# Designing a minibinder for a DUF3168 protein

The target is a DUF3168 domain-containing protein from Sphingomonas carotinifaciens.

Target sequence: MSAREAVGRGVLAALQGMAGCPVFDAAPARARVPFGVVSEPVLLPWPASGVEGWEARVTLVLSDEGERPVRLRTLAAAAEGVALPSVIEGWRVAGWRLVRSRMVRGSAGRWTATLEWVARVFRAEG

Starting binder: MTEEEAKEYIKLYLGLSDEEADKIYSVLSEYIQEDPDSFFRTLNMAAVNGIYDAEEIKKFLKEYR

Here is the predicted structure of the unmutated complex.
Amino acid sequence: MSAREAVGRGVLAALQGMAGCPVFDAAPARARVPFGVVSEPVLLPWPASGVEGWEARVTLVLSDEGERPVRLRTLAAAAEGVALPSVIEGWRVAGWRLVRSRMVRGSAGRWTATLEWVARVFRAEG
Amino acid sequence: MTEEEAKEYIKLYLGLSDEEADKIYSVLSEYIQEDPDSFFRTLNMAAVNGIYDAEEIKKFLKEYR
Repeated sequence: MSAREAVGRGVLAALQGMAGCPVFDAAPARARVPFGVVSEPVLLPWPASGVEGWEARVTLVLSDEGERPVRLRTLAAAAEGVALPSVIEGWRVAGWRLVRSRMVRGSAGRWTATLEWVARVFRAEG
Repeated sequence: MTEEEAKEYIKLYLGLSDEEADKIYSVLSEYIQEDPDSFFRTLNMAAVNGIYDAEEIKKFLKEYR
């Protein structure tokens, strides 16, 4: 399995257990707040000592609505604390770090939280 | 995960009533025990593709399993 697929699956699985907020890998056909969407990881080569490695940037966008983003703040805090397994689909997770968390008010009482992580993964030997 | 938890996830992910979620749970119950990650992948696929009918989900699972 490619690093892109492994990271994408692993992050999605880690987030999909969140209570009260479904998380998808693409926009759902019937969008109901609150919900989250994880984008495809953005990868840069990161080899080490002859081992295939990648640095992967992962973005989650959480969407909600209300005059104040009380529920969204709770959901964002839960997502910020998410952890990955040490191995995902043949890739060792050597790093996993939240690098940005921001909350933006949109129009009509809508709110989004955008969370970005950087993962470093290396192909695991069998 | 319990039956009650699974039905809550079905309602949450697909935006369905209790009765609709019961039908989908019946289709998915085998997969929940075998592979909980497959359960969420199925709900994600269904929601993204606009599939909310239990028989349609069952047909999909038979074709792409």

All structures and outcomes here are computed predictions, not measurements.

## Helices 1 and 3 and the adjoining loops

Suppose Y13S/R41Y/N44M/A47G were introduced into the binder. What would happen to its binding? It would probably weaken greatly. The binder's Y13, in helix 1, lies against target Q16, P22 and F24 and hydrogen-bonds to the Q16 and V23 backbones. In helix 3, N44 hydrogen-bonds to target D25, and A47 rests on target F24. The variant cannot be placed reliably. Losing the ring and the amide may outweigh any relief from moving the binder's R41 charge away from target R9.

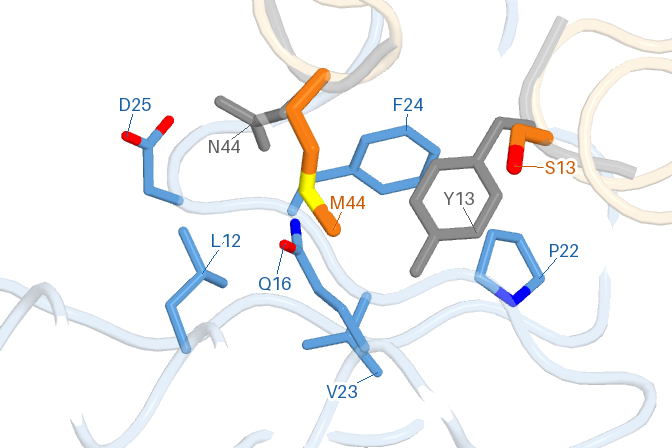
Binder N44M and Y13S overlaid on the earlier pose near target Q16, F24 and D25, with old side chains gray, new ones orange and target residues blue. Each close-up shows one of several predicted models, with close polar atoms joined by dashes; the description keeps to bonds found in a majority of the models.

Had the binder carried L12M/Y13T/G50H/Y52H, would it hold the target more firmly? No, far less firmly, the prediction says. Binder L12 covers target G20, C21 and P22, while the loop residue Y52 leans on target R30 and hydrogen-bonds to its backbone. No convincing complex emerges. Threonine is probably too small to replace Y13, though this round cannot separate the substitutions.

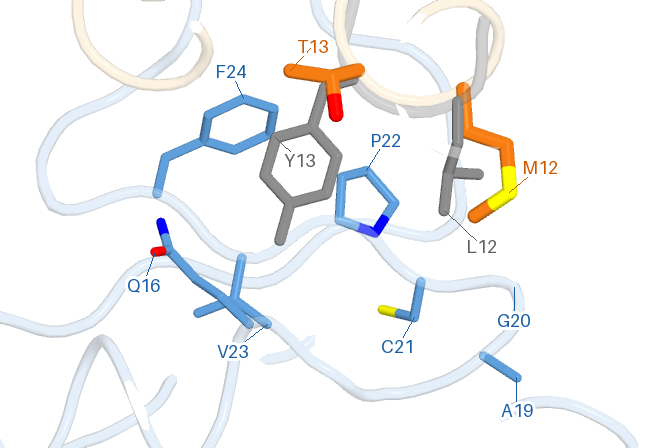
Binder Y13T and L12M overlaid on the earlier pose near target Q16, P22 and F24.

Does G15E/F40Q/N44M/Y52Q bring about stronger binding than that of the running best, still the starting design? No, predicted binding weakens sharply, and the pose becomes uncertain. The binder's loop residue G15 makes a backbone hydrogen bond to target R32, and F40 in helix 3 sits against target Q16. Removing two aromatic rings, a flexible glycine and the N44 amide plausibly disturbs several sites at once.

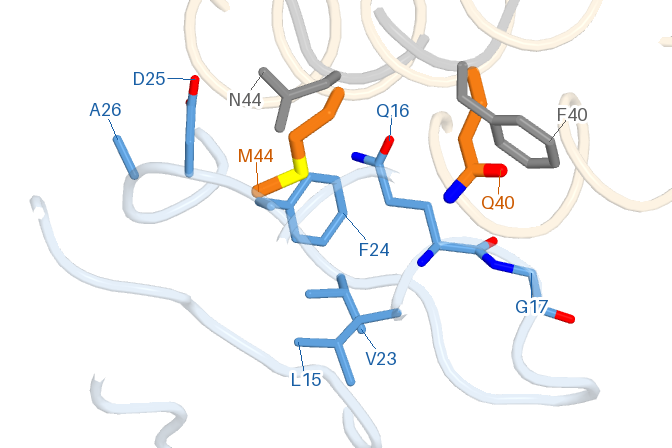
Binder N44M and F40Q overlaid on the earlier pose near target Q16, F24 and D25.

I'm curious: does Y9R leave the target bound more firmly? No, it is modelled as bound much less firmly. The binder's Y9, in helix 1, hydrogen-bonds to the backbone of target G17. Arginine can donate hydrogen bonds too, yet this substitution alone leaves no dependable pose. Its long side chain and broad tip may fit poorly here.

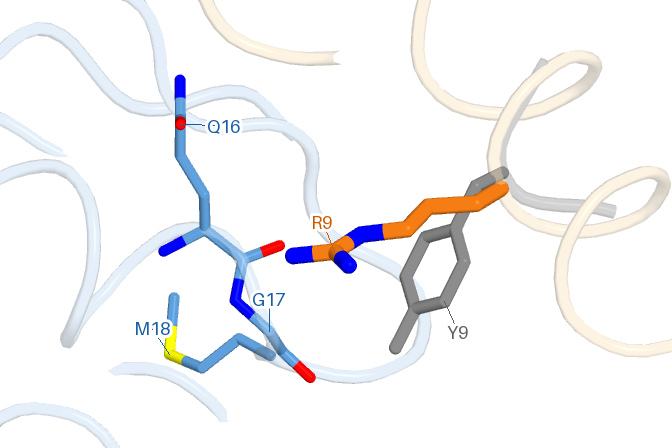
Binder Y9R overlaid on the earlier pose near target Q16, G17 and M18.

I'm worried L12Q/F40T/A47I/Y52E might wreck binding. Should I be? Yes, binding is predicted to worsen greatly, with no clear docking position. Binder positions 12, 40 and 52 all become more polar where they lay against the target. Isoleucine also adds bulk at A47, whose backbone hydrogen-bonds to that of target A29, so crowding may contribute.

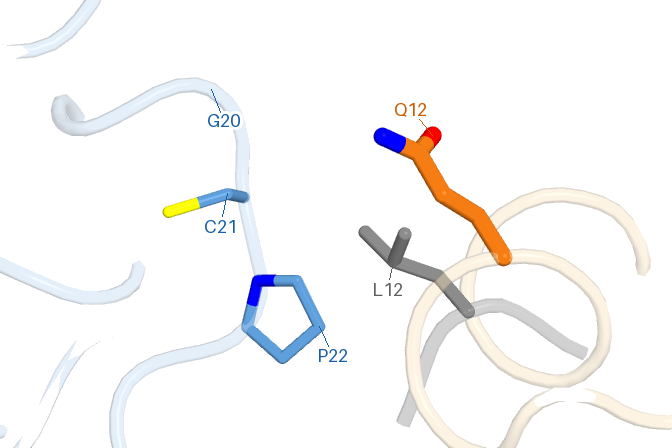
Binder L12Q with target G20, C21 and P22.

True or false: L12Q/Y13I/D37E/F40L makes this a weaker binder. True, it is expected to be far weaker, and its placement is unresolved. Binder D37 only grazes target A13, so the likelier causes are the lost L12, Y13 and F40 contacts. Isoleucine keeps position 13 hydrophobic but offers neither a flat ring nor a hydroxyl.

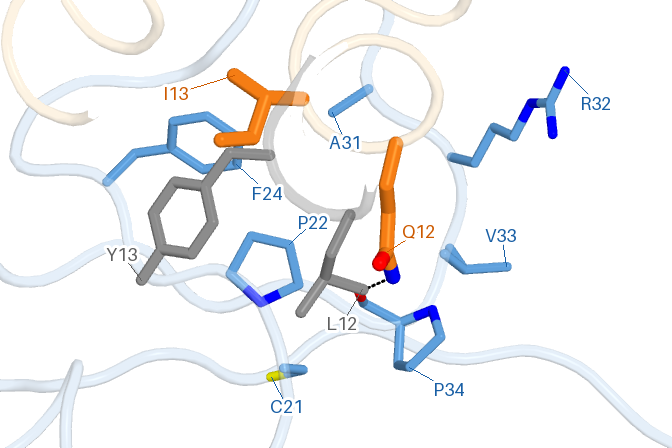
Binder Y13I and L12Q with target C21, P22, F24 and R32.

## Helix 3 and the positions around it

Suppose the binder received V48I. What would happen? Probably little change in binding at all. Valine and isoleucine both rest on target A26, so this helix 3 site seems to accept an extra carbon without profiting from it. The hydrogen bond from binder Y52 to the target's R30 backbone disappears. The starting design remains the running best.

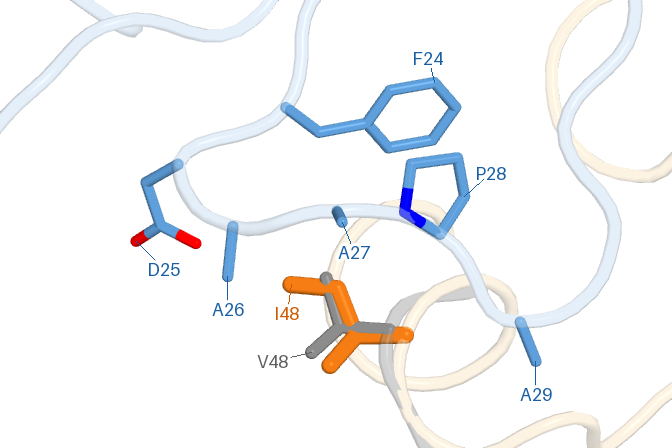
Binder V48I with target A26 and its neighbours from F24 to A29.

Had A6K/Y9K/F40M/G50D been made, would the binder hold on more firmly? Yes, more firmly by prediction, and this becomes the running best. Binder G50 only brushed target A29, whereas D50 sits against it and forms a salt bridge with target R30. Binder K9 hydrogen-bonds to the target backbone at Q16 and M18 instead of G17, so the trouble with arginine is unlikely to be positive charge alone.

The binder's M40 keeps the contact with target Q16, N44 now also touches target F24, and position 6 still has no lasting contact. Binder Y13 and Y52 lose their hydrogen bonds to the target's Q16 and R30 backbones, respectively. The new polar interactions may more than compensate, but this round credits no single substitution.

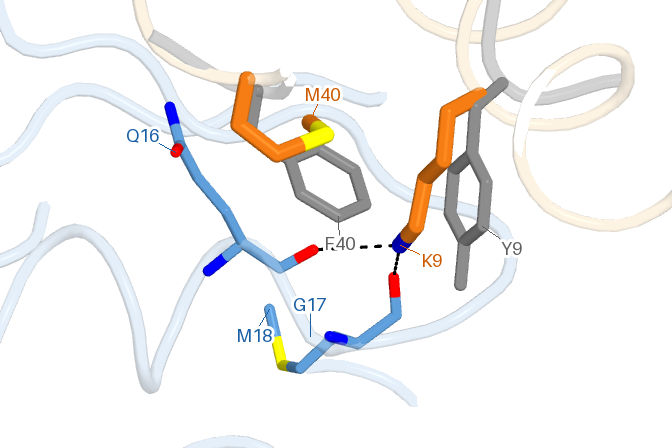
Binder Y9K and F40M with target Q16, G17 and M18.

Does K9Y/S26D/M40F/V48I bring about stronger binding than the running best? No, computed binding falls steeply. The binder's restored Y9 returns to target G17, giving up the bonds to Q16 and M18. Binder F40 and I48 keep their predecessors' partners, and position 26 in helix 2 stays off the target. Since V48I was neutral earlier, the two reversions are reasonable suspects, although S26D cannot be excluded.

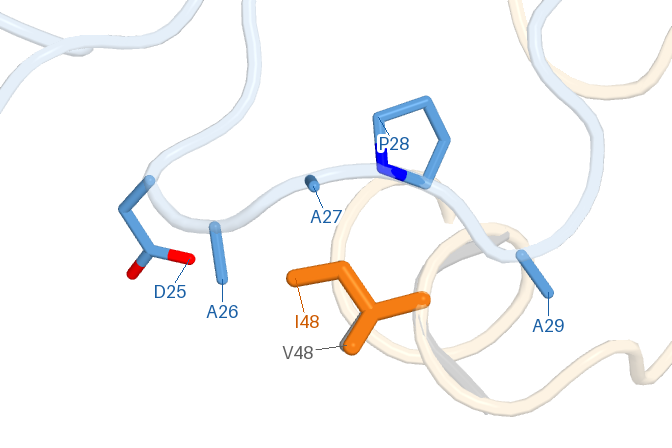
Binder V48I with target D25, A26 and A27.

## Behind the interface and beside target Q16

I would appreciate your insight: does I57L leave the target bound more firmly than the running best does? Yes, the model favors firmer binding, and L57 is carried forward. Neither side chain at this helix 4 position touches the target consistently, so the contacts do not explain the gain. Leucine generally suits helices better and might steady the binder's fold.

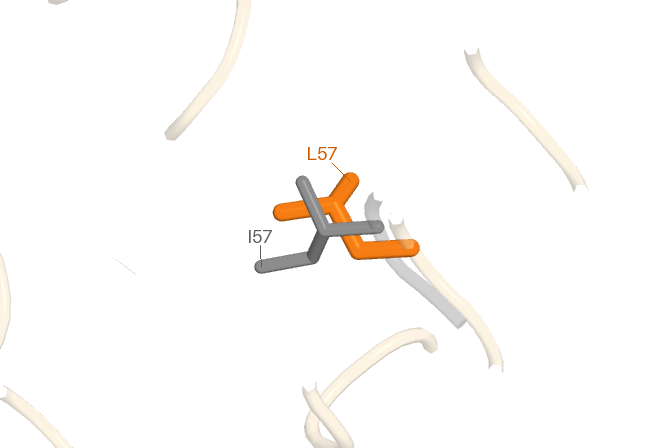
Binder I57L, with no target residue close enough to draw.

Should I worry that T42V might wreck binding? Somewhat, as binding is predicted to worsen. Neither threonine nor valine at this helix 3 position has a steady target partner, but the backbone hydrogen bond between binder A47 and target A29 is lost. Replacing the hydroxyl with a methyl may shift the helix indirectly.

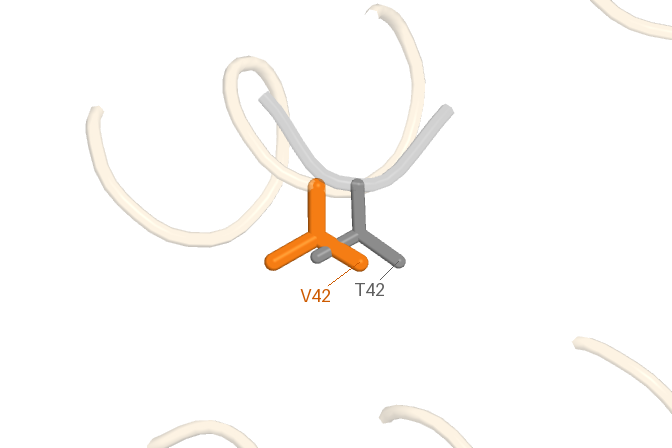
Binder T42V, with no target residue close enough to draw.

True or false: M40L weakens the binder's hold. True, predicted binding is weaker, and M40 stays. Both side chains lie against target Q16, so the contacts leave the difference unexplained. Unbranched, flexible methionine may simply settle there more easily than leucine.

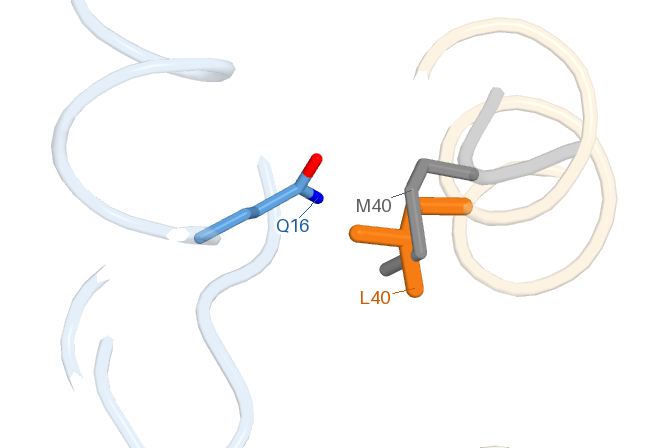
Binder M40L with target Q16.

## The position 50 loop and the central contacts

Suppose L12K/Y13G/N44H/D50I were introduced. What would happen to binding? It would likely drop a long way, and the model finds no trustworthy pose. Lysine brings a charge to the patch that binder L12 covered, and glycine removes the Y13 ring. Histidine alters the group facing target D25, and isoleucine cannot form a salt bridge with target R30. Any of these could contribute.

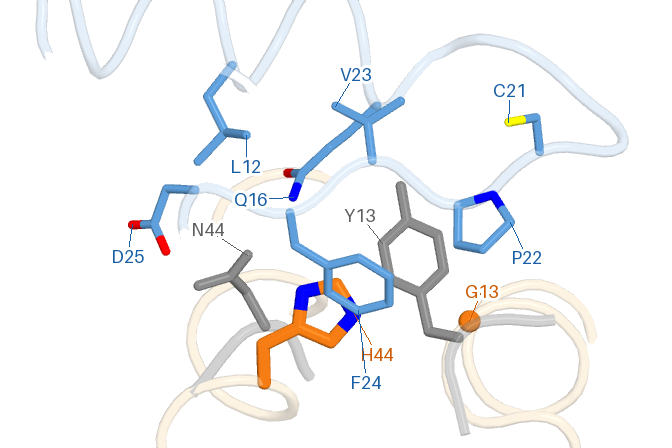
Binder N44H and Y13G overlaid on the earlier pose near target P22, F24 and D25.

Had the binder carried K9R/L12I/N44L/D50L, would it grip more firmly? No, much less firmly in the model, which leaves its position in doubt. Arginine at binder position 9 was already unfavorable alone in the starting design. The leucines also lack the polar groups with which N44 and D50 engage target D25 and R30. The share due to L12I is unknown.

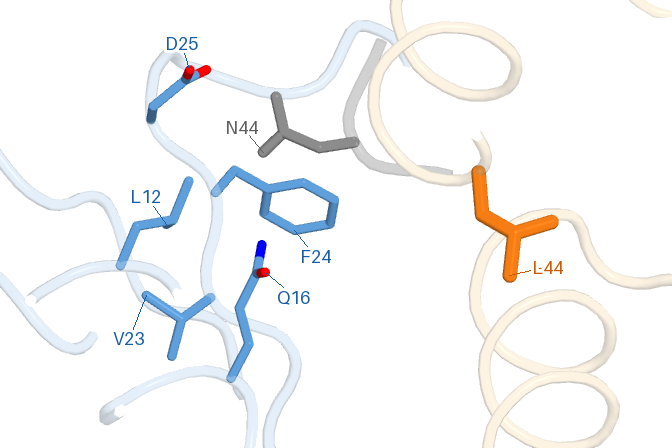
Binder N44L overlaid on the earlier pose near target V23, F24 and D25.

Does D50N bring about stronger binding than the running best? No, binding is predicted to weaken. Asparagine has nearly the shape of aspartate but no charge. It trades the salt bridge with target R30 and the packing against A29 for a hydrogen bond to the A29 backbone, while binder A47 loses its own bond there. The comparison suggests that the charge matters.

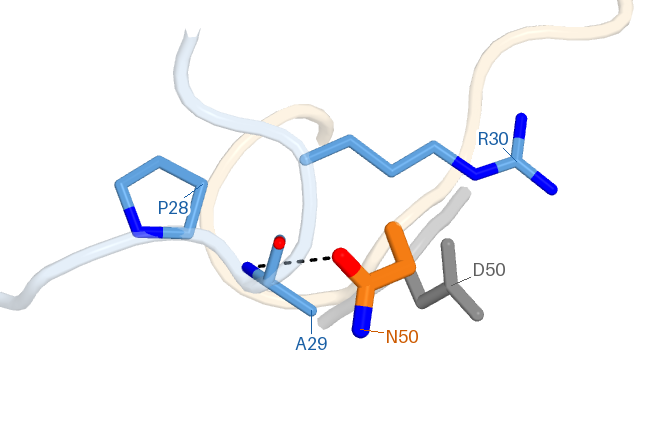
Binder D50N with target P28, A29 and R30.

I'm curious whether G15P/N44V/D50E/Y52G leaves the target more firmly bound. No, binding is expected to be far weaker, with no settled arrangement of the two proteins. Proline constrains the binder loop that meets target R32, valine lacks the amide facing target D25, and glycine removes the ring against target R30. Glutamate keeps the charge at position 50 but cannot be judged amid so many changes.

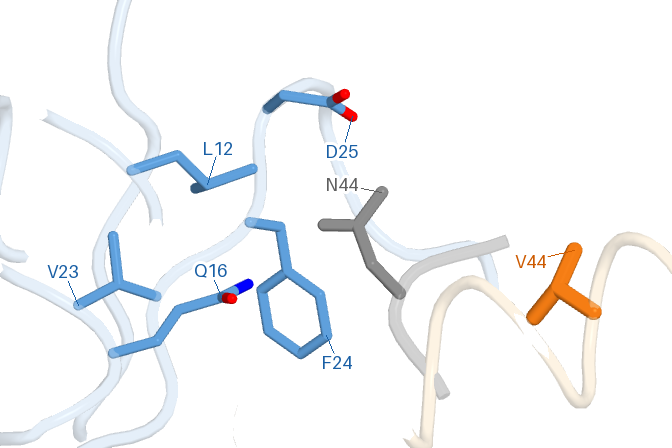
Binder N44V overlaid on the earlier pose near target V23, F24 and D25.

I'm worried about what D50F might do to binding. Should I be? Yes, a large loss is predicted. The binder's phenylalanine only skims target A29, and the salt bridge with target R30 is gone. The ring apparently finds no hydrophobic surface to make up for it.

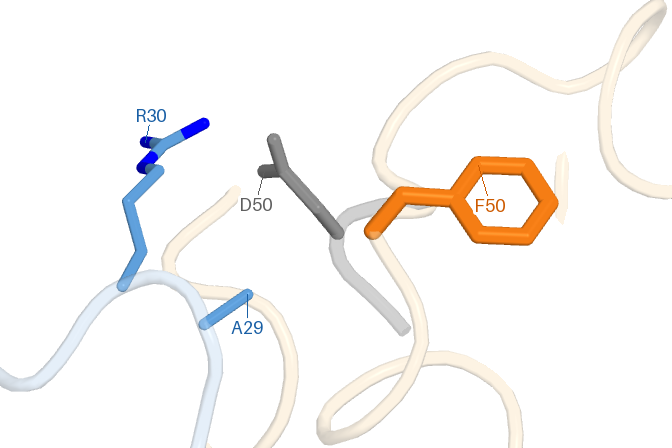
Binder D50F with target A29 and R30.

True or false: D50Q makes this a weaker binder. True, it is computed to be much weaker. Glutamine still lies against target A29 but forms no salt bridge. The backbone hydrogen bonds from binder G15 to target R32 and from binder A47 to target A29 also vanish. Because asparagine costs less, extra length may compound the loss of charge.

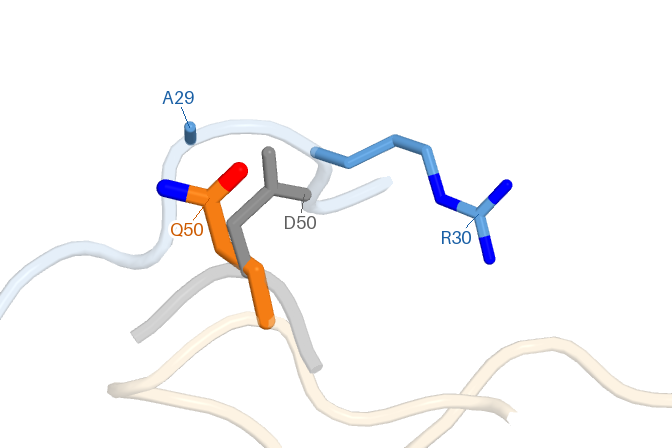
Binder D50Q with target A29 and R30.

## What the target wants from a binder

The best design overall carries A6K/Y9K/F40M/G50D/I57L. It is predicted to bind far better than the start, with a confidently modelled interface.

Final binder: MTEEEKKEKIKLYLGLSDEEADKIYSVLSEYIQEDPDSFMRTLNMAAVNDIYDAEELKKFLKEYR

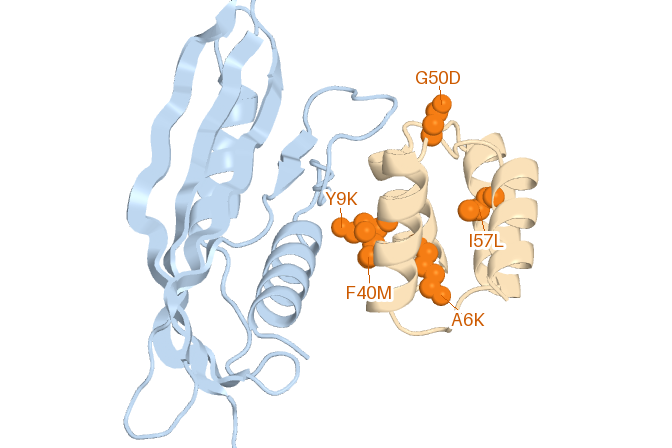
The final complex, with the target pale blue, the binder pale orange and side chains that differ from the start as orange spheres.

The predictions favor a binder that follows the target from Q16 to R32, mixing close packing with hydrogen bonds to the backbone. The clearest preference is for a short, negatively charged side chain at binder position 50, beside target R30, where aspartate outperforms asparagine, glutamine and phenylalanine. Methionine is preferred to leucine at position 40, against target Q16, and valine or isoleucine serves at 48, against target A26. Lysine at 9 reaches the target's Q16 and M18 backbones, though it is never tested alone. Away from the target, L57 and T42 are favored.

The rest of the modelled interface uses hydrophobic L12 over target G20 to P22, aromatic Y13 against Q16, P22 and F24, and polar N44 at D25. The small binder residues G15 and A47 bond through their backbones to target R32 and A29, and the Y52 ring lies on R30. These residues change only in groups, so their individual importance is inferred. The predictions argue against arginine at binder position 9, an uncharged or bulky replacement for D50, and replacing several of these contact residues at once.